The surface this antibody Fv covers is a patch of loops and adjoining helices on a Cytophagales VapC family toxin, part of a type II toxin-antitoxin system. The patch offers prolines, leucines, tryptophans and exposed backbone, with charged residues nearby.

Target sequence: MTLLIDTEILLWFQEDSSKLAPENKALLEDMANTVWVSQISLIEVAIKLKIGKLPGFSVNVSSIIAQTEADGFRILPLNNNHISAYDQLPLIADHRDPFDRLILATALHEGWPVMSSDHKFSWYPGLVNVIW

Starting binder: VH: QVQLVQSGAEVKKPGASVKVSCKASGYTSTINVIHWVRQAPGQGLEWMGYINIDFGVIKYHQNFKDRVTMTRDTSISTAYMELSRLRSDDTAVYYCARVLLIEGTPDLTIYWGQGTTVTVSS VL: DIVMSQSPSSLSASVGDRVTITCKSSQSLSPGDDPLIPLAWYQQKPGKSPKLLIYWASSLESGVPDRFSGSGSGTDFTLTISSLQPEDFATYYCQQLLIGWTFGQGTKLEIK

Predicted complex (target, then binder):
């Protein structure tokens, strides 16, 4: 299958966190699957590293990018179609995080499920499919 | 008022194809993703897949991927589902359905078309 | 696919009864204490389209009588009709909307 992962899933995978469920780790390790990471997630990592919000990571964003590729994941460049899909994604209640919404909009446009542990990703039933 | 209006009933012979239409009418502020669901006589509901009318993205359920073609006409907000190489067990009511997420609230609704009866008989 | 297992398959009841229909998913539909769980309940009468009763596992659709209620979380969900009316004899389905769509096999509610 082809899937998009959110930022937290990427980081949990790289740090081999027990928070990543074994069945989801197996999906990410299965070479039959194509795992995409959005550049939006890489921007979020860069910001969080700069402001000190990723205390378990003592590396720069370049190292996280290199590890992403070494793990066999593909990096998806942000394009205008992803941005246009953001405009069409409804504003649901208090879900206004621009990074989350851009990841969801990317999944909507590409037609891929998103692997995420964030319950707010499931607030778009019939539009975006979610794996957890 | 959003409505999903489907094309009329069809009678087909085995080996033929059927194309069902689903027109979304009325004002909507959300993306037009049309799901297709069928129900054989006396049976439950079986999801066939979806088409996003706006982006043209299609997902087929694995049981249908070899025989179903979903298409769209954005100018009339219409989705189409075509099932080929019909068999007698394809006799069913075919529904289109759509989730409407209510902007600025946690509310939603799910609209269903009236259904299209397809009968496959020799 | 997420399998939705509905119970019972059929149920006989009298007008005024309280009825309970359960639905179990093969995996959790929510990763935590999310009140917005992508689980719906439908009523269907012969020859008609499914009619939405409950969305988000517990939210009542507009125009649906308040004798209908939904509850549950994780993998276990319940539709309750507090005082059965003659018009409630129908088939009921649960549905997950987390990834793809899958439906329970249905519960036929019949007059006793």
């Amino acid at each position: 299958m082809t899937l998009l992962i959110d930022t937290e899933i990427l980081l949990w995978f790289q740090e081999d966190s027990s928070k990543l469920a074994p069945e989801n780790k197996a999906l990410l390790e299965d070479m039959a699957n194509t795992v995409w990471v959005s550049q939006i997630s890489l921007i979020e990592v860069a910001i969080k590293l700069k402001i000190g919000k990723l205390p378990g990571f003592s590396v720069n964003v370049s190292s996280i990018i290199a590890q992403t590729e070494a793990d066999g994941f593909r990096i998806l460049p942000l394009n205008n179609n992803h941005i246009s899909a953001y405009d069409q994604l409804p504003l649901i209640a208090d879900h206004r995080d621009p990074f989350d919404r851009l990841i969801l909009a990317t999944a909507l446009h590409e037609g891929w499920p998103v692997m995420s542990s964030d319950h707010k990703f499931s607030w778009y039933p019939g539009l975006v499919n979610v794996i957890w | 008022q959003v409505q999903l209006v489907q094309s009329g009933a069809e009678v087909k012979k085995p080996g033929a194809s059927v194309k069902v239409s689903c027109k979304a009418s009325g004002y909507t502020s959300t993306i037009n993703v049309i799901h297709w669901v069928r129900q054989a006589p006396g049976q439950g509901l079986e999801w066939m897949g979806y088409i996003n009318i706006d982006f043209g993205v299609i997902k087929y359920h694995q049981n249908f991927k070899d025989r179903v073609t979903m298409t769209r006409d954005t100018s009339i907000s219409t989705a189409y589902m075509e099932l080929s190489r019909l068999r007698s067990d394809d006799t069913a009511v075919y529904y289109c359905a759509r989730v409407l997420l209510i902007e600025g609230t946690p509310d939603l609704t799910i609209y269903w078309g009236q259904g299209t009866t397809v009968t496959v008989s020799s | 696919d997420i399998v939705m297992s509905q119970s019972p398959s059929s149920l006989s009841a009298s007008v005024g009864d309280r009825v309970t229909i359960t639905c179990k998913s093969s995996q959790s539909l929510s990763p935590g204490d999310d009140p917005l769980i992508p689980l719906a309940w439908y009523q269907q009468k012969p020859g008609k389209s499914p009619k939405l009763l409950i969305y988000w596992a517990s939210s009542l659709e507009s125009g649906v009588p308040d004798r209908f209620s939904g509850s549950g979380s994780g993998t276990d969900f319940t539709l309750t009709i507090s005082s059965l009316q003659p018009e409630d004899f129908a088939t009921y389905y649960c549905q997950q909307l987390l990834i793809g769509w899958t439906f329970g096999q249905g519960t036929k509610l019949e007059i006793k």

All structures and binding verdicts here come from computation, not from experiments. Binder residues are marked HC (heavy chain) or LC (light chain), and unmarked residues belong to the target. Numbering is sequential along each chain rather than by an antibody scheme.

## Variant 1

What does HC Glu103Leu do to the starting design?

Predicted affinity falls. In CDR-H3, the glutamate lies against target Pro90 and Leu91 and hydrogen-bonds to the Leu91 backbone. The variant has no reliable pose, but a leucine side chain cannot make that bond, which probably explains the loss.

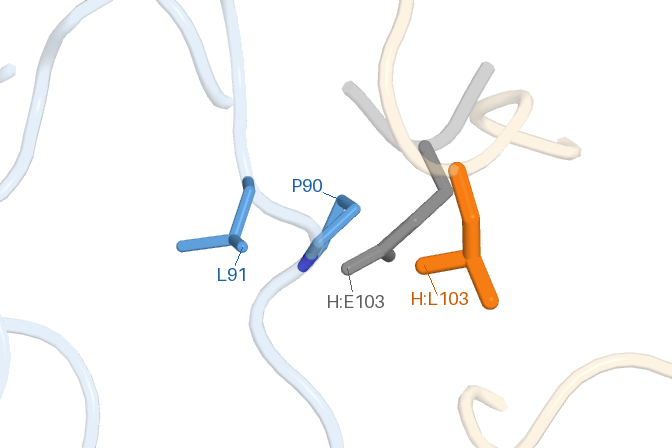
HC Glu103Leu is shown with the old side chain in gray, the new one in orange, and target Pro90 and Leu91 in blue. Dashes in these pictures mark polar contacts in a single prediction; the text goes by what most predictions agree on, which may be fewer bonds.

## Variant 2

How does LC Leu36Phe + LC Ile99Arg fare?

The pair is predicted to weaken binding. Originally, LC Leu36 rests on target Trp123, and LC Ile99 lies along Asn129, Val130 and Ile131. The new contacts are uncertain. A charge may suit that largely nonpolar stretch poorly, or the rigid phenyl ring may crowd Trp123.

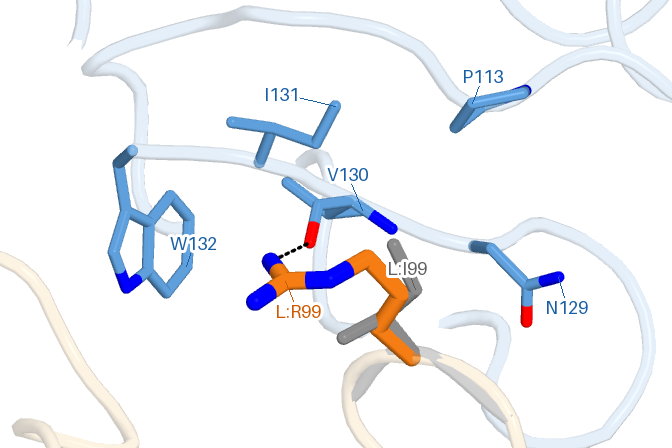
LC Ile99Arg appears with target Pro113 and Asn129 through Trp132.

## Variant 3

What follows from LC Gln27Phe + LC Pro38Leu?

Predicted binding is greatly reduced. Both original CDR-L1 residues make only glancing contact, LC Gln27 with target Trp132 and LC Pro38 with Ser122 and Pro125. These contacts do not explain so large a loss, and the variant cannot be placed reliably. Removing the proline may alter the loop's shape.

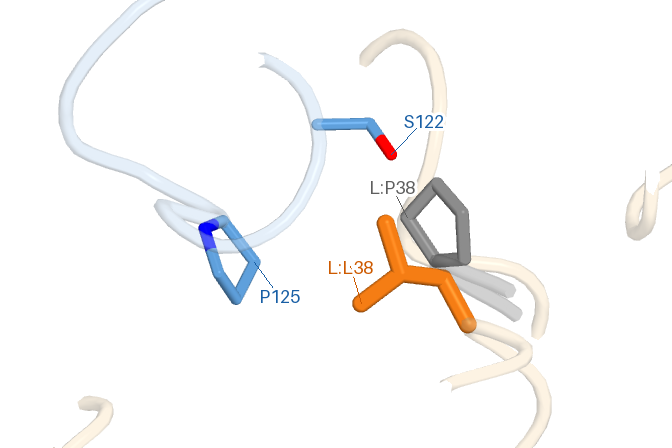
LC Pro38Leu is drawn beside target Ser122 and Pro125.

## Variant 4

Where does LC Trp56Phe + LC Gly100Glu rank?

This variant is expected to be a much weaker binder. LC Trp56 spans target Trp123 and Pro125, while the LC Gly100 backbone hydrogen-bonds to Asn129. With no dependable new pose, the causes are inferred: phenylalanine covers less surface, and glutamate may not fit where glycine does.

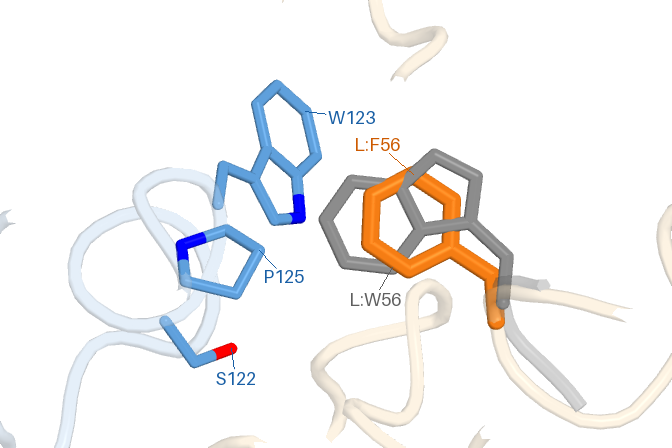
LC Trp56Phe is overlaid on the earlier design's pose, near target Ser122, Trp123 and Pro125.

## Variant 5

What is the effect of HC Glu103Trp + LC Leu98Gly?

Predicted affinity falls sharply. LC Leu98 in CDR-L3 normally pairs its backbone with that of target Val130 and leans on Trp132. Glycine removes the side chain and may loosen that pairing, while the tryptophan probably forfeits the glutamate's bond to Leu91. The new arrangement is unresolved, and either replacement could be responsible.

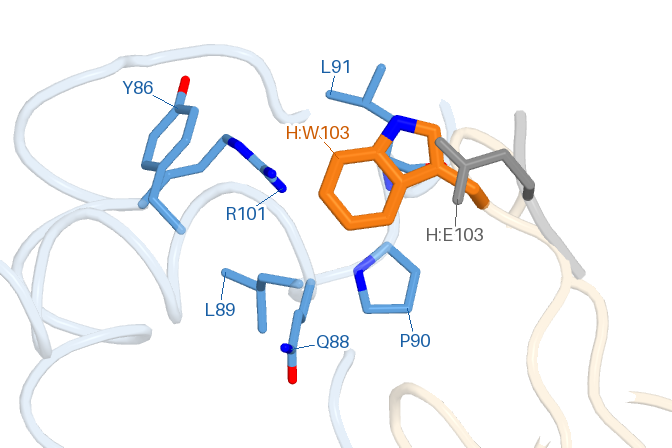
HC Glu103Trp is superimposed on the earlier pose, with target Gln88, Pro90 and Leu91 among its neighbours.

## Variant 6

How does the design respond to HC Tyr50Ser + HC Thr105Met?

These replacements are predicted to weaken binding substantially. HC Tyr50 only grazes target Gly111 and Asn129, as HC Thr105 does Leu91, Ile92 and Ala93. No trustworthy pose emerges, so the contacts leave the loss unexplained. The tyrosine's bulk might support the neighbouring binder loops.

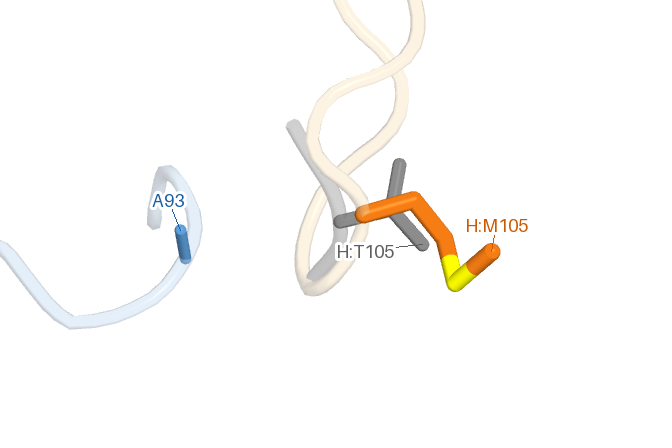
HC Thr105Met is laid onto the earlier pose beside target Ala93.

## Variant 7

What happens with HC Val33Gln + HC Glu103Tyr?

Predicted binding is strongly reduced, leaving the starting design as the running best. HC Val33 makes a nonpolar contact with target Leu127, which a longer, polar glutamine may disturb. Tyrosine is also unlikely to reproduce the glutamate's bond to Leu91. Both explanations are tentative, since the variant's placement is uncertain.

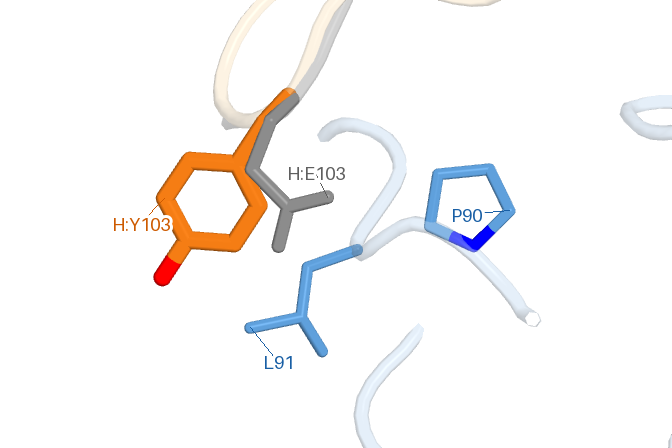
HC Glu103Tyr is shown with target Pro90 and Leu91.

## Variant 8

What does HC Val57Ala do?

Predicted affinity rises sharply, and this becomes the running best. In CDR-H2, the valine presses against target Glu110, whereas alanine only skims Leu108 through Gly111. The gain comes even though HC Lys59 loses its contact and hydrogen bond with Gly111. Valine's two nonpolar methyl groups may be a poor match for this polar edge.

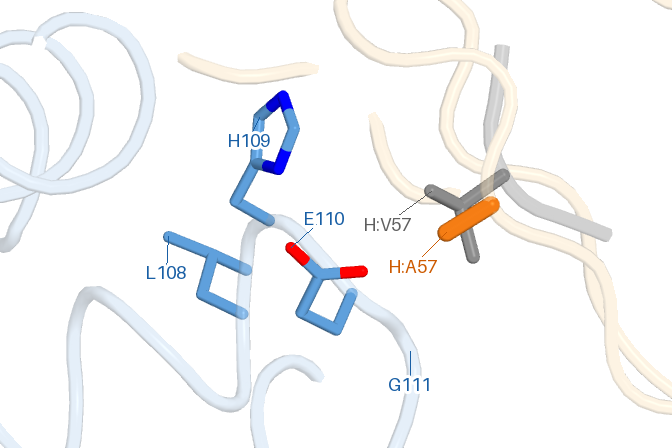
HC Val57Ala faces target Leu108, His109, Glu110 and Gly111.

## Variant 9

How does adding HC Gly104Arg + LC Leu36Met change the prediction?

Predicted binding is improved, and both replacements are carried forward. HC Arg104 keeps the glycine's backbone hydrogen bond with target Leu91 and adds packing against that residue. Next door, HC Thr105 gains a backbone-to-backbone bond with Ala93. LC Met36 meets Trp123 as the leucine does. The added contacts suggest a better-seated CDR-H3, though neither replacement is tested alone.

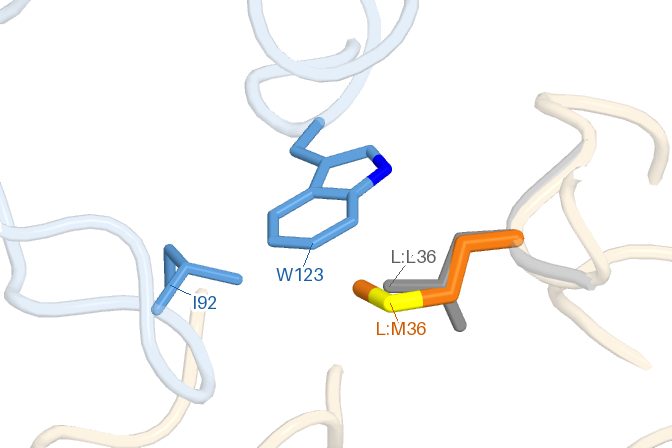
LC Leu36Met is drawn with target Ile92 and Trp123.

## Variant 10

What comes of HC Val99Met + HC Glu103Phe + LC Ser30Val?

A far weaker binder is expected. In the running best, HC Val99 sits against target Pro125 and Gly126, HC Glu103 bonds to Leu91, and LC Ser30 brushes Trp132. The variant's contacts cannot be assigned with confidence. Methionine may be too long for its site, and phenylalanine cannot supply the glutamate's hydrogen bond.

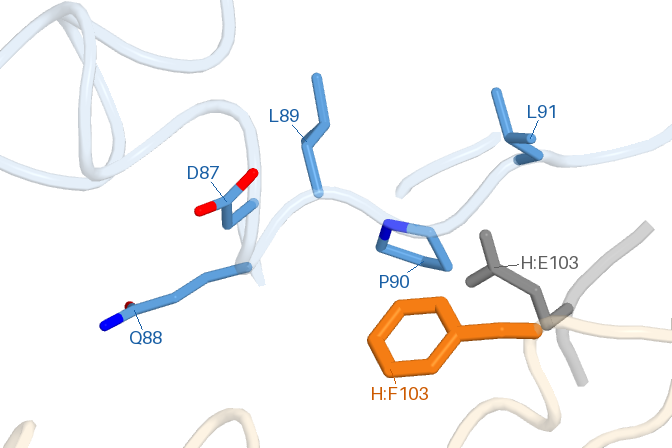
HC Glu103Phe appears alongside target Asp87 through Leu91.

## Variant 11

How does HC Leu108Ile + LC Ser30Met compare with the running best?

Predicted affinity falls. LC Met30 reaches target His119, Ser122 and Trp132, where serine hardly meets Trp132. HC Ile108 keeps the leucine's faint contact with Pro125, but HC Leu101 loses its packing on that proline. This central loss may outweigh the new contacts, although it cannot be assigned to either replacement.

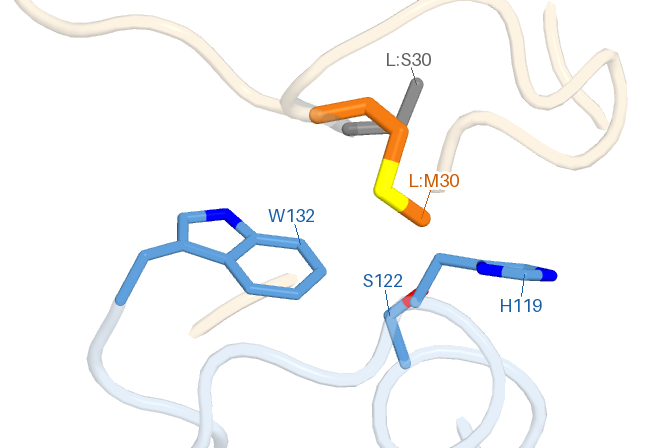
LC Ser30Met is shown among target His119, Ser122 and Trp132.

## Variant 12

What is the result of HC Leu108Asp?

It is predicted to weaken binding severely. The leucine's marginal contact with target Pro125 does not account for this, and the variant has no settled pose. Aspartate probably pays to shed water in nonpolar surroundings, or gives CDR-H3 less support.

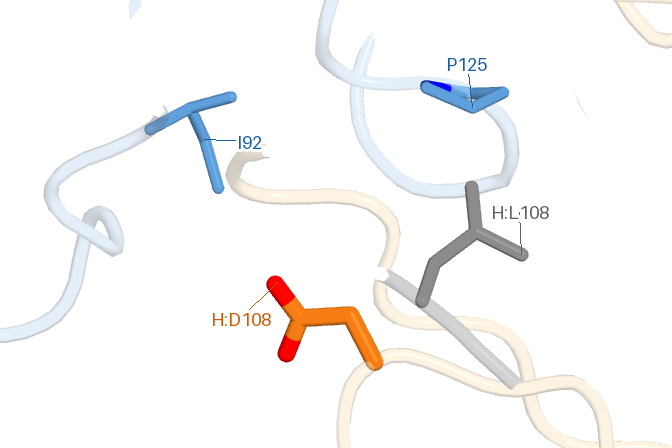
HC Leu108Asp is overlaid on the earlier pose near target Ile92 and Pro125.

## Variant 13

How does HC Ile31Pro fare?

Predicted binding is essentially unchanged, so the isoleucine stays. Proline retains this CDR-H1 position's contacts with target Gln88 and Leu108 and adds Pro90 and Leu127, while HC Thr30 also reaches Leu127. Touching more residues does not necessarily raise predicted affinity.

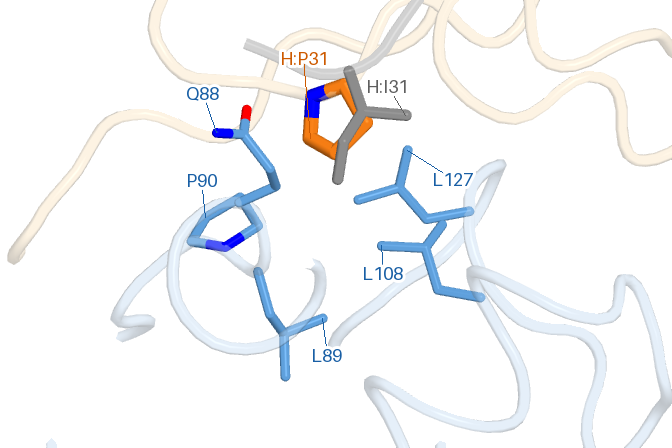
HC Ile31Pro is drawn with target Gln88, Pro90, Leu108 and Leu127.

## Variant 14

What follows from HC Ile31Val + HC Ala57Thr + LC Met36Arg?

The combination is predicted to strengthen binding and becomes the running best. HC Val31 keeps the contacts with target Gln88 and Leu108, adds Leu127, and hydrogen-bonds to Gln88 through its backbone. HC Thr57 turns alanine's light touch into packing on His109 and a hydrogen bond to its backbone. Threonine is about the size of valine, so polarity may matter more than bulk at this position.

LC Arg36 lies on Trp123, as methionine does, and also forms a salt bridge with Asp94. Elsewhere, packing appears between HC Thr30 and Pro90, HC Leu108 and Pro125, and LC Asp34 and Trp123. Each replacement plausibly contributes, but their effects are not separated.

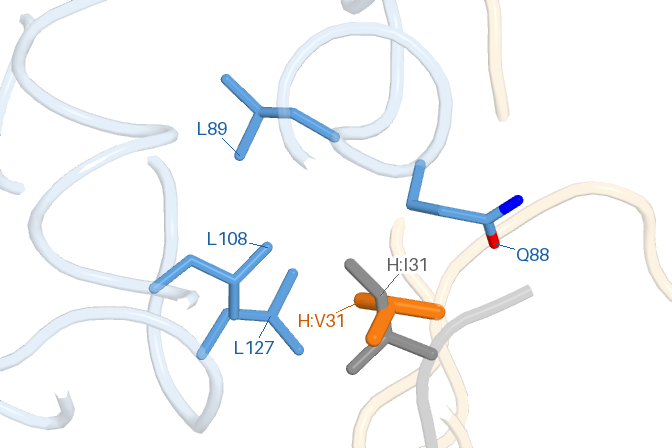
HC Ile31Val appears with target Gln88, Leu89, Leu108 and Leu127.

## Variant 15

What is the effect of LC Pro31Arg?

Predicted affinity holds about level, and the proline is retained. Both side chains lie against target His119 and Trp132, and the arginine gains no salt bridge. HC Thr57 loses its packing on His109 and LC Leu98 its packing on Val130, with little apparent net cost.

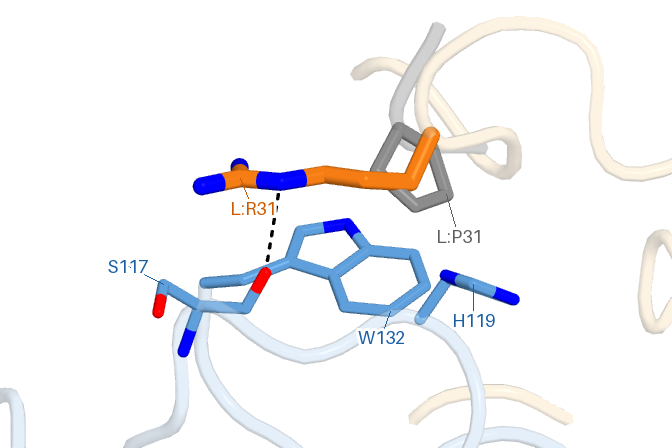
LC Pro31Arg is shown beside target Ser117, His119 and Trp132.

## Variant 16

Where does LC Asp34Phe rank?

Predicted binding is about the same, and the replacement is not kept. Aspartate contacts target His119 and Trp123 and hydrogen-bonds to the latter. Phenylalanine keeps only the His119 contact, and LC Ile99 loses its packing on Ile131. The hydrogen bond may be worth little because water can take its place.

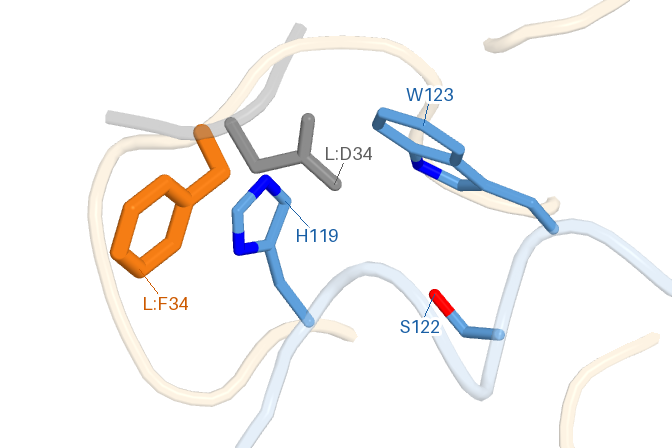
LC Asp34Phe is drawn with target His119, Ser122 and Trp123.

## The overall best

Variant 14 is the overall best. It has a confidently modelled interface and is expected to be a much stronger binder than the starting design, from which it differs by HC Ile31Val + HC Val57Thr + HC Gly104Arg + LC Leu36Arg.

Final binder: VH: QVQLVQSGAEVKKPGASVKVSCKASGYTSTVNVIHWVRQAPGQGLEWMGYINIDFGTIKYHQNFKDRVTMTRDTSISTAYMELSRLRSDDTAVYYCARVLLIERTPDLTIYWGQGTTVTVSS VL: DIVMSQSPSSLSASVGDRVTITCKSSQSLSPGDDPRIPLAWYQQKPGKSPKLLIYWASSLESGVPDRFSGSGSGTDFTLTISSLQPEDFATYYCQQLLIGWTFGQGTKLEIK

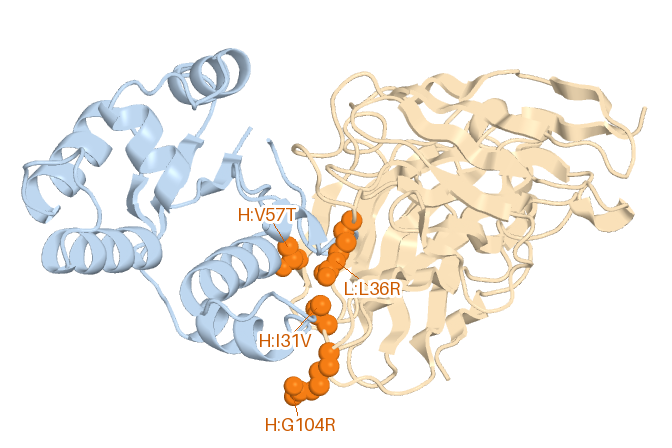
The whole final complex shows the target in pale blue and the binder in pale orange, with side chains that differ from the start as orange spheres.

## What this target wants

The predictions favor a nonpolar centre surrounded by hydrogen bonds, many of them to the target's backbone. HC Val33, HC Val99, HC Leu101, HC Leu108, LC Trp56 and LC Leu97 cover the loop around target Pro125 and Leu127. On either side, HC Phe55 and a compact nonpolar residue at HC 31 meet Gln88 and Leu108, while LC Leu98, LC Ile99 and LC Gly100 follow Asn129 through Trp132.

Along target Leu91 to Ala93, the models favor glutamate at HC 103 and backbone pairing by HC Arg104 and HC Thr105. At HC 57, alanine gives the clearest single predicted gain over valine, and the best combination uses a hydrogen-bonding threonine. That combination also places arginine at LC 36, where its length and charge suit both Trp123 and Asp94. HC 31, LC 31 and LC 34 each tolerate a quite different side chain.

The predictions argue against hydrophobic or aromatic residues at HC 103 and a negative charge at HC 108. Less certainly, because the replacements come in groups, they also discourage adding polarity at nonpolar contacts, shrinking LC Trp56 or LC Leu98, and replacing possible loop supports such as LC Pro38 and HC Tyr50.